Mutations in an antibody Fv directed at a TusA family protein

The target is a sulfurtransferase TusA family protein from Neiella. The site covers a set of β-strands and part of a neighbouring helix. All structures and binding outcomes described here come from prediction, and none has been measured.

Target sequence: MNPVLFNALHLVCPEFQIQMRRHLAKQPVGQLVHIQTKAPNAERDVRLYAAHSNHKVVACQKEQTVTHIMVKIGAS

Starting Fv: VH: EVQLVESGGGLVQPGGSLRLSCATSGYTFSDRPYHWVRQAPGKGLEWVASIRPSSGTTNYNQRFKGRFTISLDKSKRTAYLQMNSLRAEDTAVYYCASTGRFLDEYWGQGTLVTVSS VL: DIQMTQSPSSLSASVGDRVTITCRASQSVTEEDSNYLHWYQQKPGKAPKVLISYADILDSGVPSRFSGSGSGTDFTLTISSLQPEDFATYYCQHSYTSVLTFGQGTKVEIK

Here is the predicted structure of the unmutated complex.
Amino acid sequence: MNPVLFNALHLVCPEFQIQMRRHLAKQPVGQLVHIQTKAPNAERDVRLYAAHSNHKVVACQKEQTVTHIMVKIGAS
Amino acid sequence: EVQLVESGGGLVQPGGSLRLSCATSGYTFSDRPYHWVRQAPGKGLEWVASIRPSSGTTNYNQRFKGRFTISLDKSKRTAYLQMNSLRAEDTAVYYCASTGRFLDEYWGQGTLVTVSS
Amino acid sequence: DIQMTQSPSSLSASVGDRVTITCRASQSVTEEDSNYLHWYQQKPGKAPKVLISYADILDSGVPSRFSGSGSGTDFTLTISSLQPEDFATYYCQHSYTSVLTFGQGTKVEIK
């Protein structure tokens, strides 16, 4: 399983939401994307966008201060 | 590139003790849980214990009733399993694993523990 | 603790057969859309190897004849056309809580 890394450790709200949406929208269908972020409420924001965009949140895991989210890109 | 190497297995008498080691190499130490998983001859996999490096949080399979203790030496990048009051049914291959479900999962080759008179 | 029960415990099959293995958890291992259930393959004398993570994500290098499905408490591993190298023991395992458990295993043998 080889997800493409989206390193968003330097992004805060609202820049995280903007860049996350742009990054996911550019990915081909079926692509696994590993999001790394310190943004507050990141899991909620990603799950809301994924639900709207037919993506699947495969898993979410918090390690220390970093939230890791794996998303599978769906067809619109 | 990432390697896990178990050691410390061998023959031990019932009631004895043994400490297994799991040395890691090939990456900067991370907050991935370390696990011990055992397999008795001809039997299935049995999870034994885990430790999370950042918090030191441990979790145990209650079947072992406090006889086994997992620990970690961060400076040596080595996880340990202290096994006390060993019984014949503890005879197994003991595997160390470092599970990053988002990332690659690594397993060692296993070390054999034989508990017999 | 969450117990994992696999079915069948063993099976015999021929090359080319479709094989289905089920795994039942004693309570849900799903949170929202995320399924914390994994499948492993183990050949004699070797460490286990992950095949499928999060119910349906194939690990790198795993052939497309392997697939996983399910949610909640019921999960399935399918091999669409069994190959000689697929004769092995298969385990399900959850990571939903910090106390992990494996299923008892399913041995797939050639006949």

Binder residues carry the prefix H: (heavy chain) or L: (light chain), and target residues carry none. Numbering runs sequentially along each chain rather than by an antibody scheme.

At the start, H:Phe102 of CDR-H3 lies against His34, Ala59, Gln61, His68, Ile69 and Met70. CDR-L1 reaches Arg47 and the backbone of Val57, Val58 and Cys60, while CDR-L2 meets Leu32, Lys56, Val58 and Ala59. Each variant is built on and compared with the reference, the best design so far.

(1) With H:D31Y, L:Y54T and L:L58G, computed binding goes down. In CDR-H1, H:Tyr31 gains packing against His34, Glu63 and His68. In CDR-L2, however, the smaller L:Thr54 keeps Val58 but loses Ala59, which may outweigh that gain. Neither residue at L:58 makes a lasting contact.

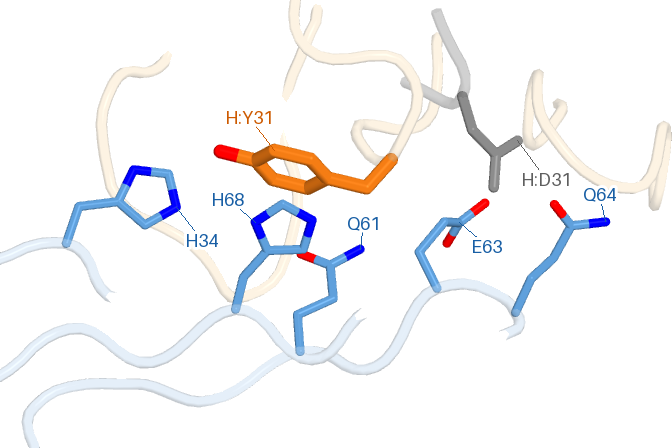
H:D31Y near His34, Glu63 and His68, with the old side chain gray, the new one orange and target residues blue. Only one of the repeated predictions is pictured each time, with dashes for its possible hydrogen bonds; some don't hold up in repeat predictions, and the text doesn't count them.

(2) The variant H:D31S, L:D56F, L:D59H comes out behind in the prediction. L:Phe56 trades a salt bridge to Lys56 for packing against Leu32 and Val58, H:Ser31 hydrogen-bonds to the Gln64 backbone, and L:His59 stays clear of the target. The Fv also shifts, parting H:Phe102 from Ile69, L:Ser34 from Arg47 and L:Tyr36 from Ala59. These losses plausibly cost more than the new contacts return.

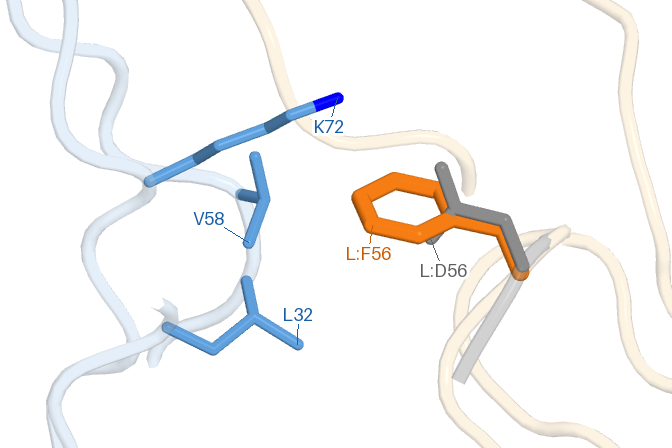
L:D56F with Leu32, Val58 and Lys72, the old binder superposed on the new pose.

(3) Combining H:R52Y, H:S54D and L:Y54L sends computed binding sharply down. In the reference, the two CDR-H2 residues only graze Glu63 and Gln64, respectively, whereas L:Tyr54 rests on Val58 and Ala59. The variant cannot be placed reliably, so its contacts offer no explanation, although both replacements of L:Tyr54 have now accompanied a loss.

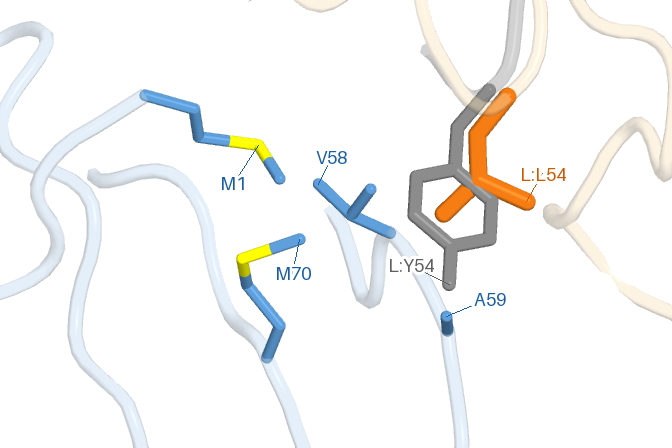
L:Y54L with Val58, Ala59 and Met70, the variant superposed on the earlier pose.

(4) L:Y36N, L:S53R and L:D56E come out far behind in the prediction. L:Tyr36 covers Ala59 and hydrogen-bonds to the Cys60 backbone, but the shorter asparagine does neither. L:Glu56 pairs with Lys72 instead of Lys56, and framework residue L:Arg53 finds no stable partner. The pose moves and L:Ser34 loses its bonds to Arg47 and Val57, suggesting that CDR-L1 has lost its footing.

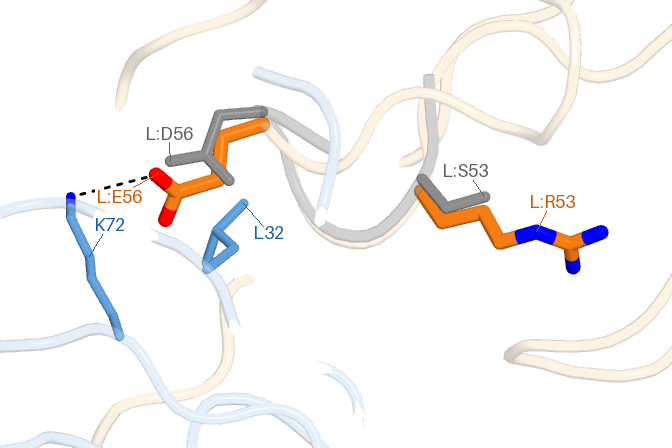
L:D56E and L:S53R with Leu32 and Lys72, the old binder superposed on the new pose.

(5) With L:N35H and L:D56A, computed binding goes up, and this variant becomes the reference. L:His35 brushes Lys56 and Val58 just as the asparagine does, while L:Ala56 gives up the Lys56 salt bridge, which thus appears dispensable. Elsewhere, H:Arg52 settles against Glu63. The contacts at the mutated positions do not explain the gain.

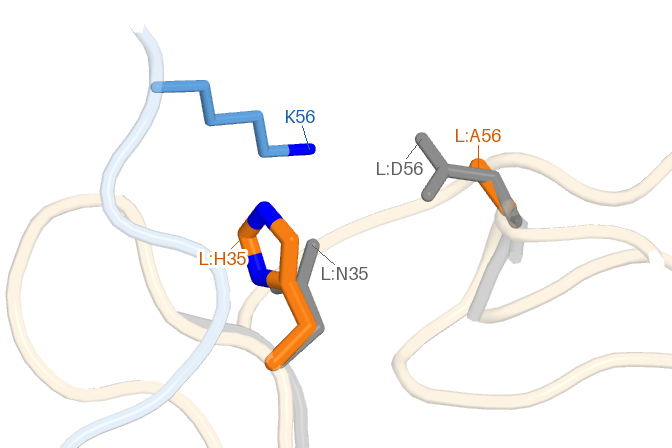
L:N35H and L:D56A beside Lys56.

(6) The variant H:D31K, H:D104H, L:Y36W falls far behind in the prediction, with no dependable pose. It removes an acid close to Glu63 at H:31 and changes a noncontacting residue at H:104. Tryptophan at L:36 is bulkier than tyrosine and lacks its hydroxyl, so it may fit poorly against Ala59 and Cys60, though its effect is not isolated.

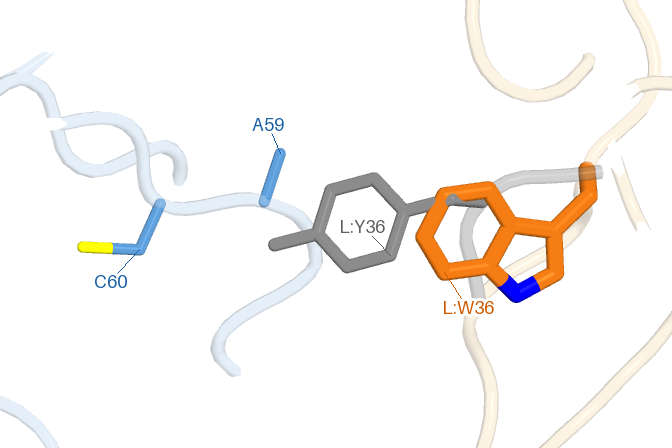
L:Y36W beside Ala59 and Cys60.

(7) Mutating CDR-H3 with H:R101I, H:F102A and H:L103P takes computed binding steeply down. H:Ala102 only skims Pro3 and Met70. H:Ile101 loses the arginine's polar bonds to Gln61 and Glu63 and moves onto the patch vacated by phenylalanine, while H:Pro103 keeps Pro3 and adds Leu32. Covering the patch from a neighbouring position apparently does not replace the ring, and proline may also strain the loop.

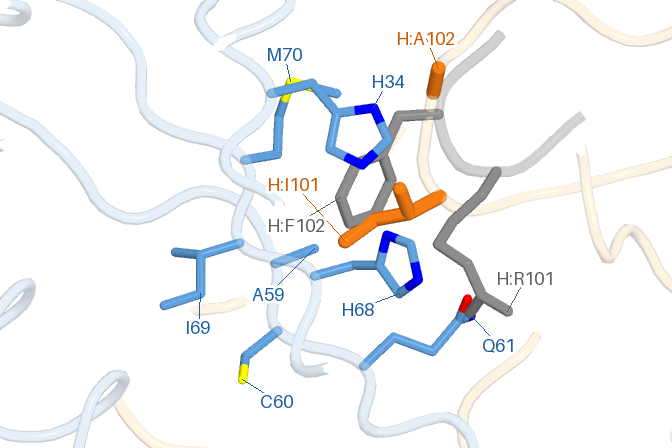
H:R101I and H:F102A with His34, Ala59, His68 and Met70.

(8) H:F102P and L:S53N come out far behind in the prediction, and no reliable complex emerges. L:Ser53 has no steady target contact in the reference, making H:102 the likelier cause. Proline there removes a broad aromatic surface and restricts the backbone.

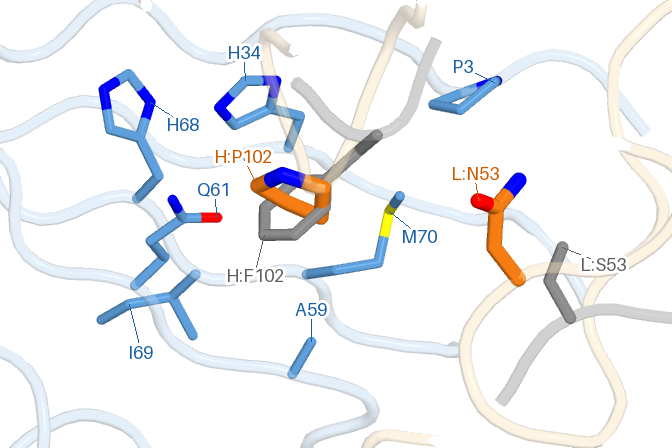
H:F102P and L:S53N with His34, Ala59, His68 and Met70.

(9) The variant H:R101I, H:E105D, L:E31Y comes out ahead in the prediction and is carried forward. With H:Phe102 present, H:Ile101 lies against Gln61, Glu63 and His68, so the arginine's salt bridge seems unnecessary. Where L:Glu31 only grazes Arg47, tyrosine packs against it and hydrogen-bonds to Arg44, although L:Glu32 loses its own Arg47 packing. H:Asp105 stays off the target, and L:Ser60 gains a bond to the Met1 backbone. No single mutation can be credited.

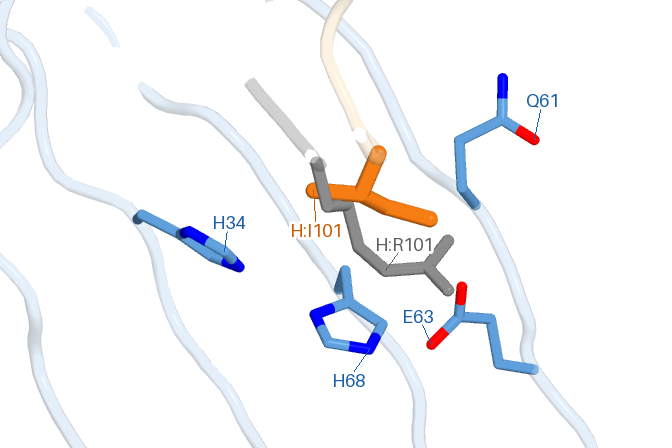
H:R101I with His34, Gln61, Glu63 and His68.

(10) With H:I101Y, H:F102S and L:Y31F, computed binding drops sharply, and the Fv has no trustworthy placement. The mutations enlarge H:101, remove the L:31 hydroxyl that probably bonds to Arg44, and put a small polar residue at H:102. The last change fits the earlier losses on removing that ring.

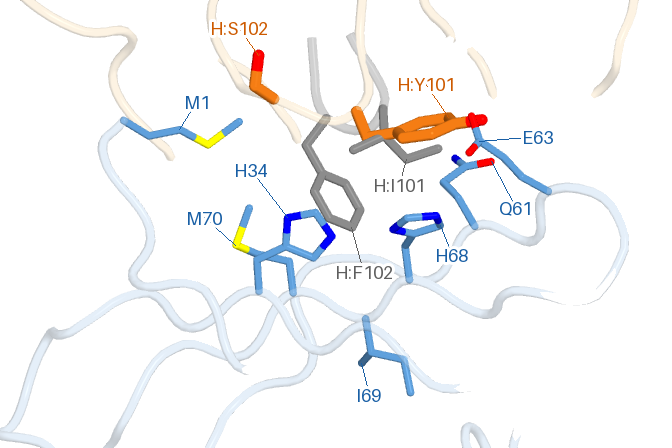
H:I101Y and H:F102S with His34, Glu63, His68 and Met70, the variant superposed on the earlier pose.

(11) Combining H:P33K, L:E32Y and L:D59E sends computed binding up, and all three enter the reference. L:Tyr32 exchanges a salt bridge with Arg44 for packing against Arg47, whose flat guanidinium group suits an aromatic partner. The longer L:Glu59 rests on Met1, which aspartate scarcely reaches. H:Lys33 makes no lasting contact, but H:Asp31 no longer sits close to the like charge of Glu63. Both added packing and reduced repulsion may contribute.

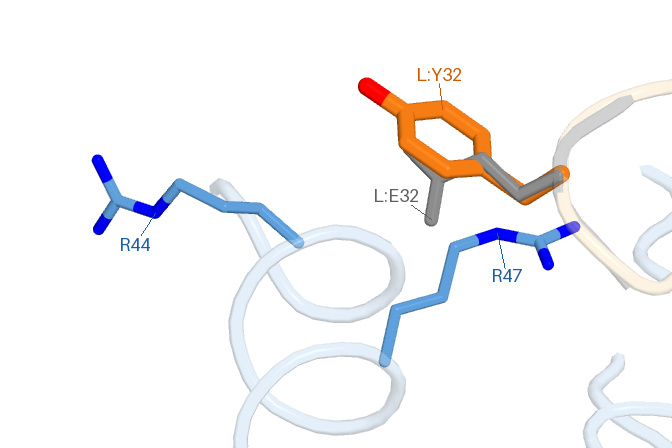
L:E32Y beside Arg44 and Arg47.

(12) L:S34L and L:Y36I leave the design far behind in the prediction, without a credible pose. In the reference, L:Ser34 hydrogen-bonds to Arg47 and the Val57 backbone, and L:Tyr36 to the Cys60 backbone. Aliphatic side chains cannot make such bonds, which probably leaves polar groups along this strand unsatisfied.

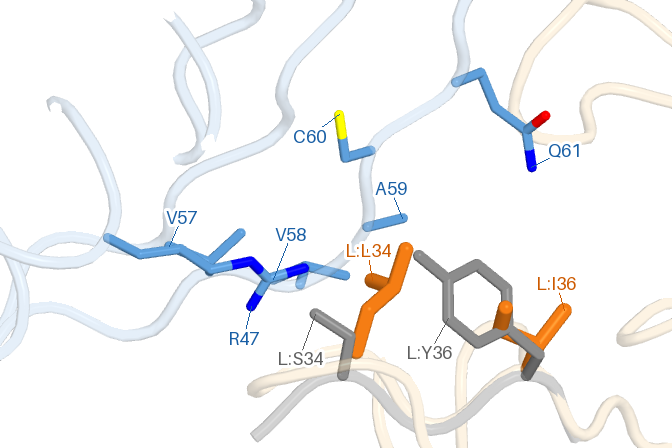
L:S34L and L:Y36I with Arg47, Val57 and Cys60, the variant superposed on the earlier pose.

(13) For H:S54Q, H:F102Q and L:S34V, computed binding goes far down, and the placement is again uncertain. H:Ser54 is peripheral, just brushing Gln64. The other mutations replace the central ring with a flexible amide and remove the hydroxyl beside Arg47 and Val57, and either could account for the loss.

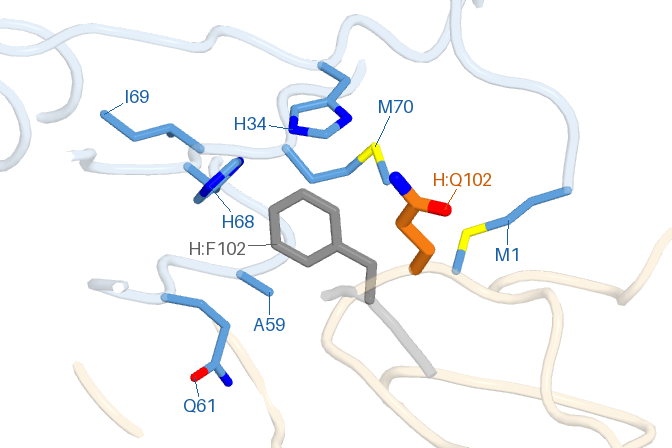
H:F102Q with His34, Ala59, His68 and Met70, the variant superposed on the earlier pose.

(14) The variant H:R52K, H:F102L, L:S60A comes out behind in the prediction. H:Lys52 preserves the Glu63 salt bridge, and H:Leu102 touches the same residues as phenylalanine. L:Ala60 loses the hydrogen bonds to Met1 and Asn2, and L:Tyr54 and L:Ile57 also release Met1. The loss is milder than with the other H:102 replacements, suggesting that a large hydrophobic residue partly substitutes, and it may instead arise at the target's N-terminus.

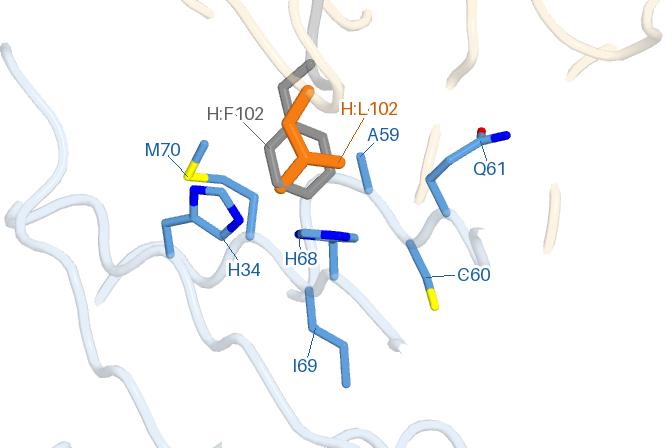
H:F102L with His34, Ala59, His68, Ile69 and Met70.

(15) With H:F102P, L:Y31K and L:E59W, computed binding goes down steeply. H:Pro102 retains only His34 and Met70. L:Lys31 hardly meets the similarly charged Arg47, and L:Trp59 hardly meets Met1, which also slips from L:Tyr54 and L:Ile57. Packing thins at all three positions, so the cause may be shared.

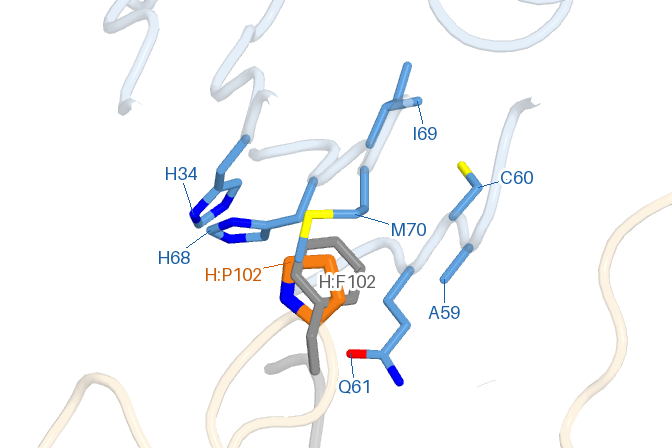
H:F102P with His34, Ala59, His68 and Met70.

(16) H:S30N, H:T57I and H:F102T come out far behind in the prediction. H:Asn30 just reaches Glu63, and H:Ile57 remains off the target. H:Thr102 keeps only a glancing contact with Met70, H:Ile101 moves onto His34, Ala59 and Ile69, and CDR-L2 loses contacts with Met1. As in variant 7, the neighbouring isoleucine seems unable to compensate for a small residue at H:102.

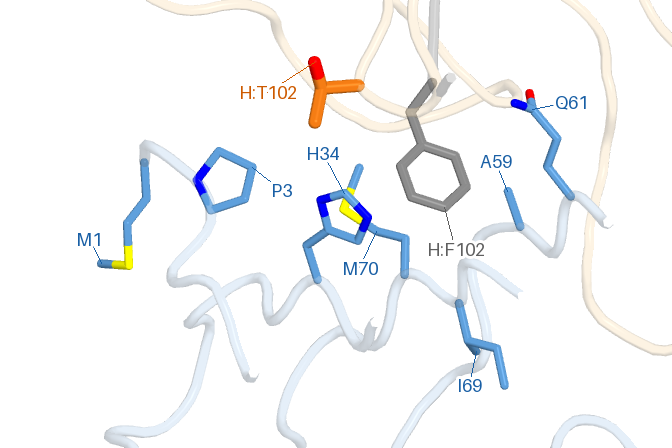
H:F102T with His34, Ala59, Ile69 and Met70.

The best design is variant 11, which is far ahead of the start in predicted binding and has a confidently modelled interface. It carries H:P33K, H:R101I, H:E105D, L:E31Y, L:E32Y, L:N35H, L:D56A and L:D59E.

Final Fv: VH: EVQLVESGGGLVQPGGSLRLSCATSGYTFSDRKYHWVRQAPGKGLEWVASIRPSSGTTNYNQRFKGRFTISLDKSKRTAYLQMNSLRAEDTAVYYCASTGIFLDDYWGQGTLVTVSS VL: DIQMTQSPSSLSASVGDRVTITCRASQSVTYYDSHYLHWYQQKPGKAPKVLISYAAILESGVPSRFSGSGSGTDFTLTISSLQPEDFATYYCQHSYTSVLTFGQGTKVEIK

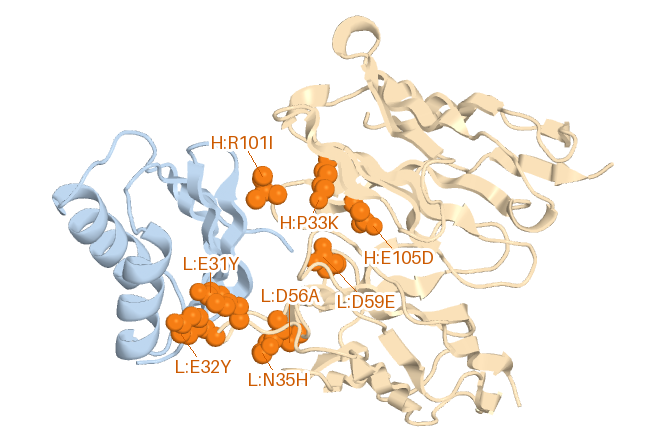
The final complex, with the target pale blue, the binder pale orange and side chains that differ from the start as orange spheres.

Because the mutations come in groups, preferences at single positions are inferences. The predictions favor a large hydrophobic residue at H:102, phenylalanine faring best, over His34, Ala59, His68, Ile69 and Met70. Beside it, H:Ile101 packs against Gln61, Glu63 and His68, and a positive charge at H:52 pairs with Glu63. In CDR-L1 they favor serine at L:34 and tyrosine at L:36 for bonding to the strand backbone, with L:Tyr31, L:Tyr32 and the acidic L:Asp33 surrounding Arg47. In CDR-L2 they favor L:Tyr54 and L:Ile57 over Val58 and Met1, with L:Glu59 and L:Ser60 holding the N-terminus.

Salt bridges to Lys56 and Arg44 appear optional. The predictions disfavor small, polar or proline residues at H:102, loss of the hydroxyl-bearing side chains at L:34 and L:36, and smaller replacements for L:Tyr54.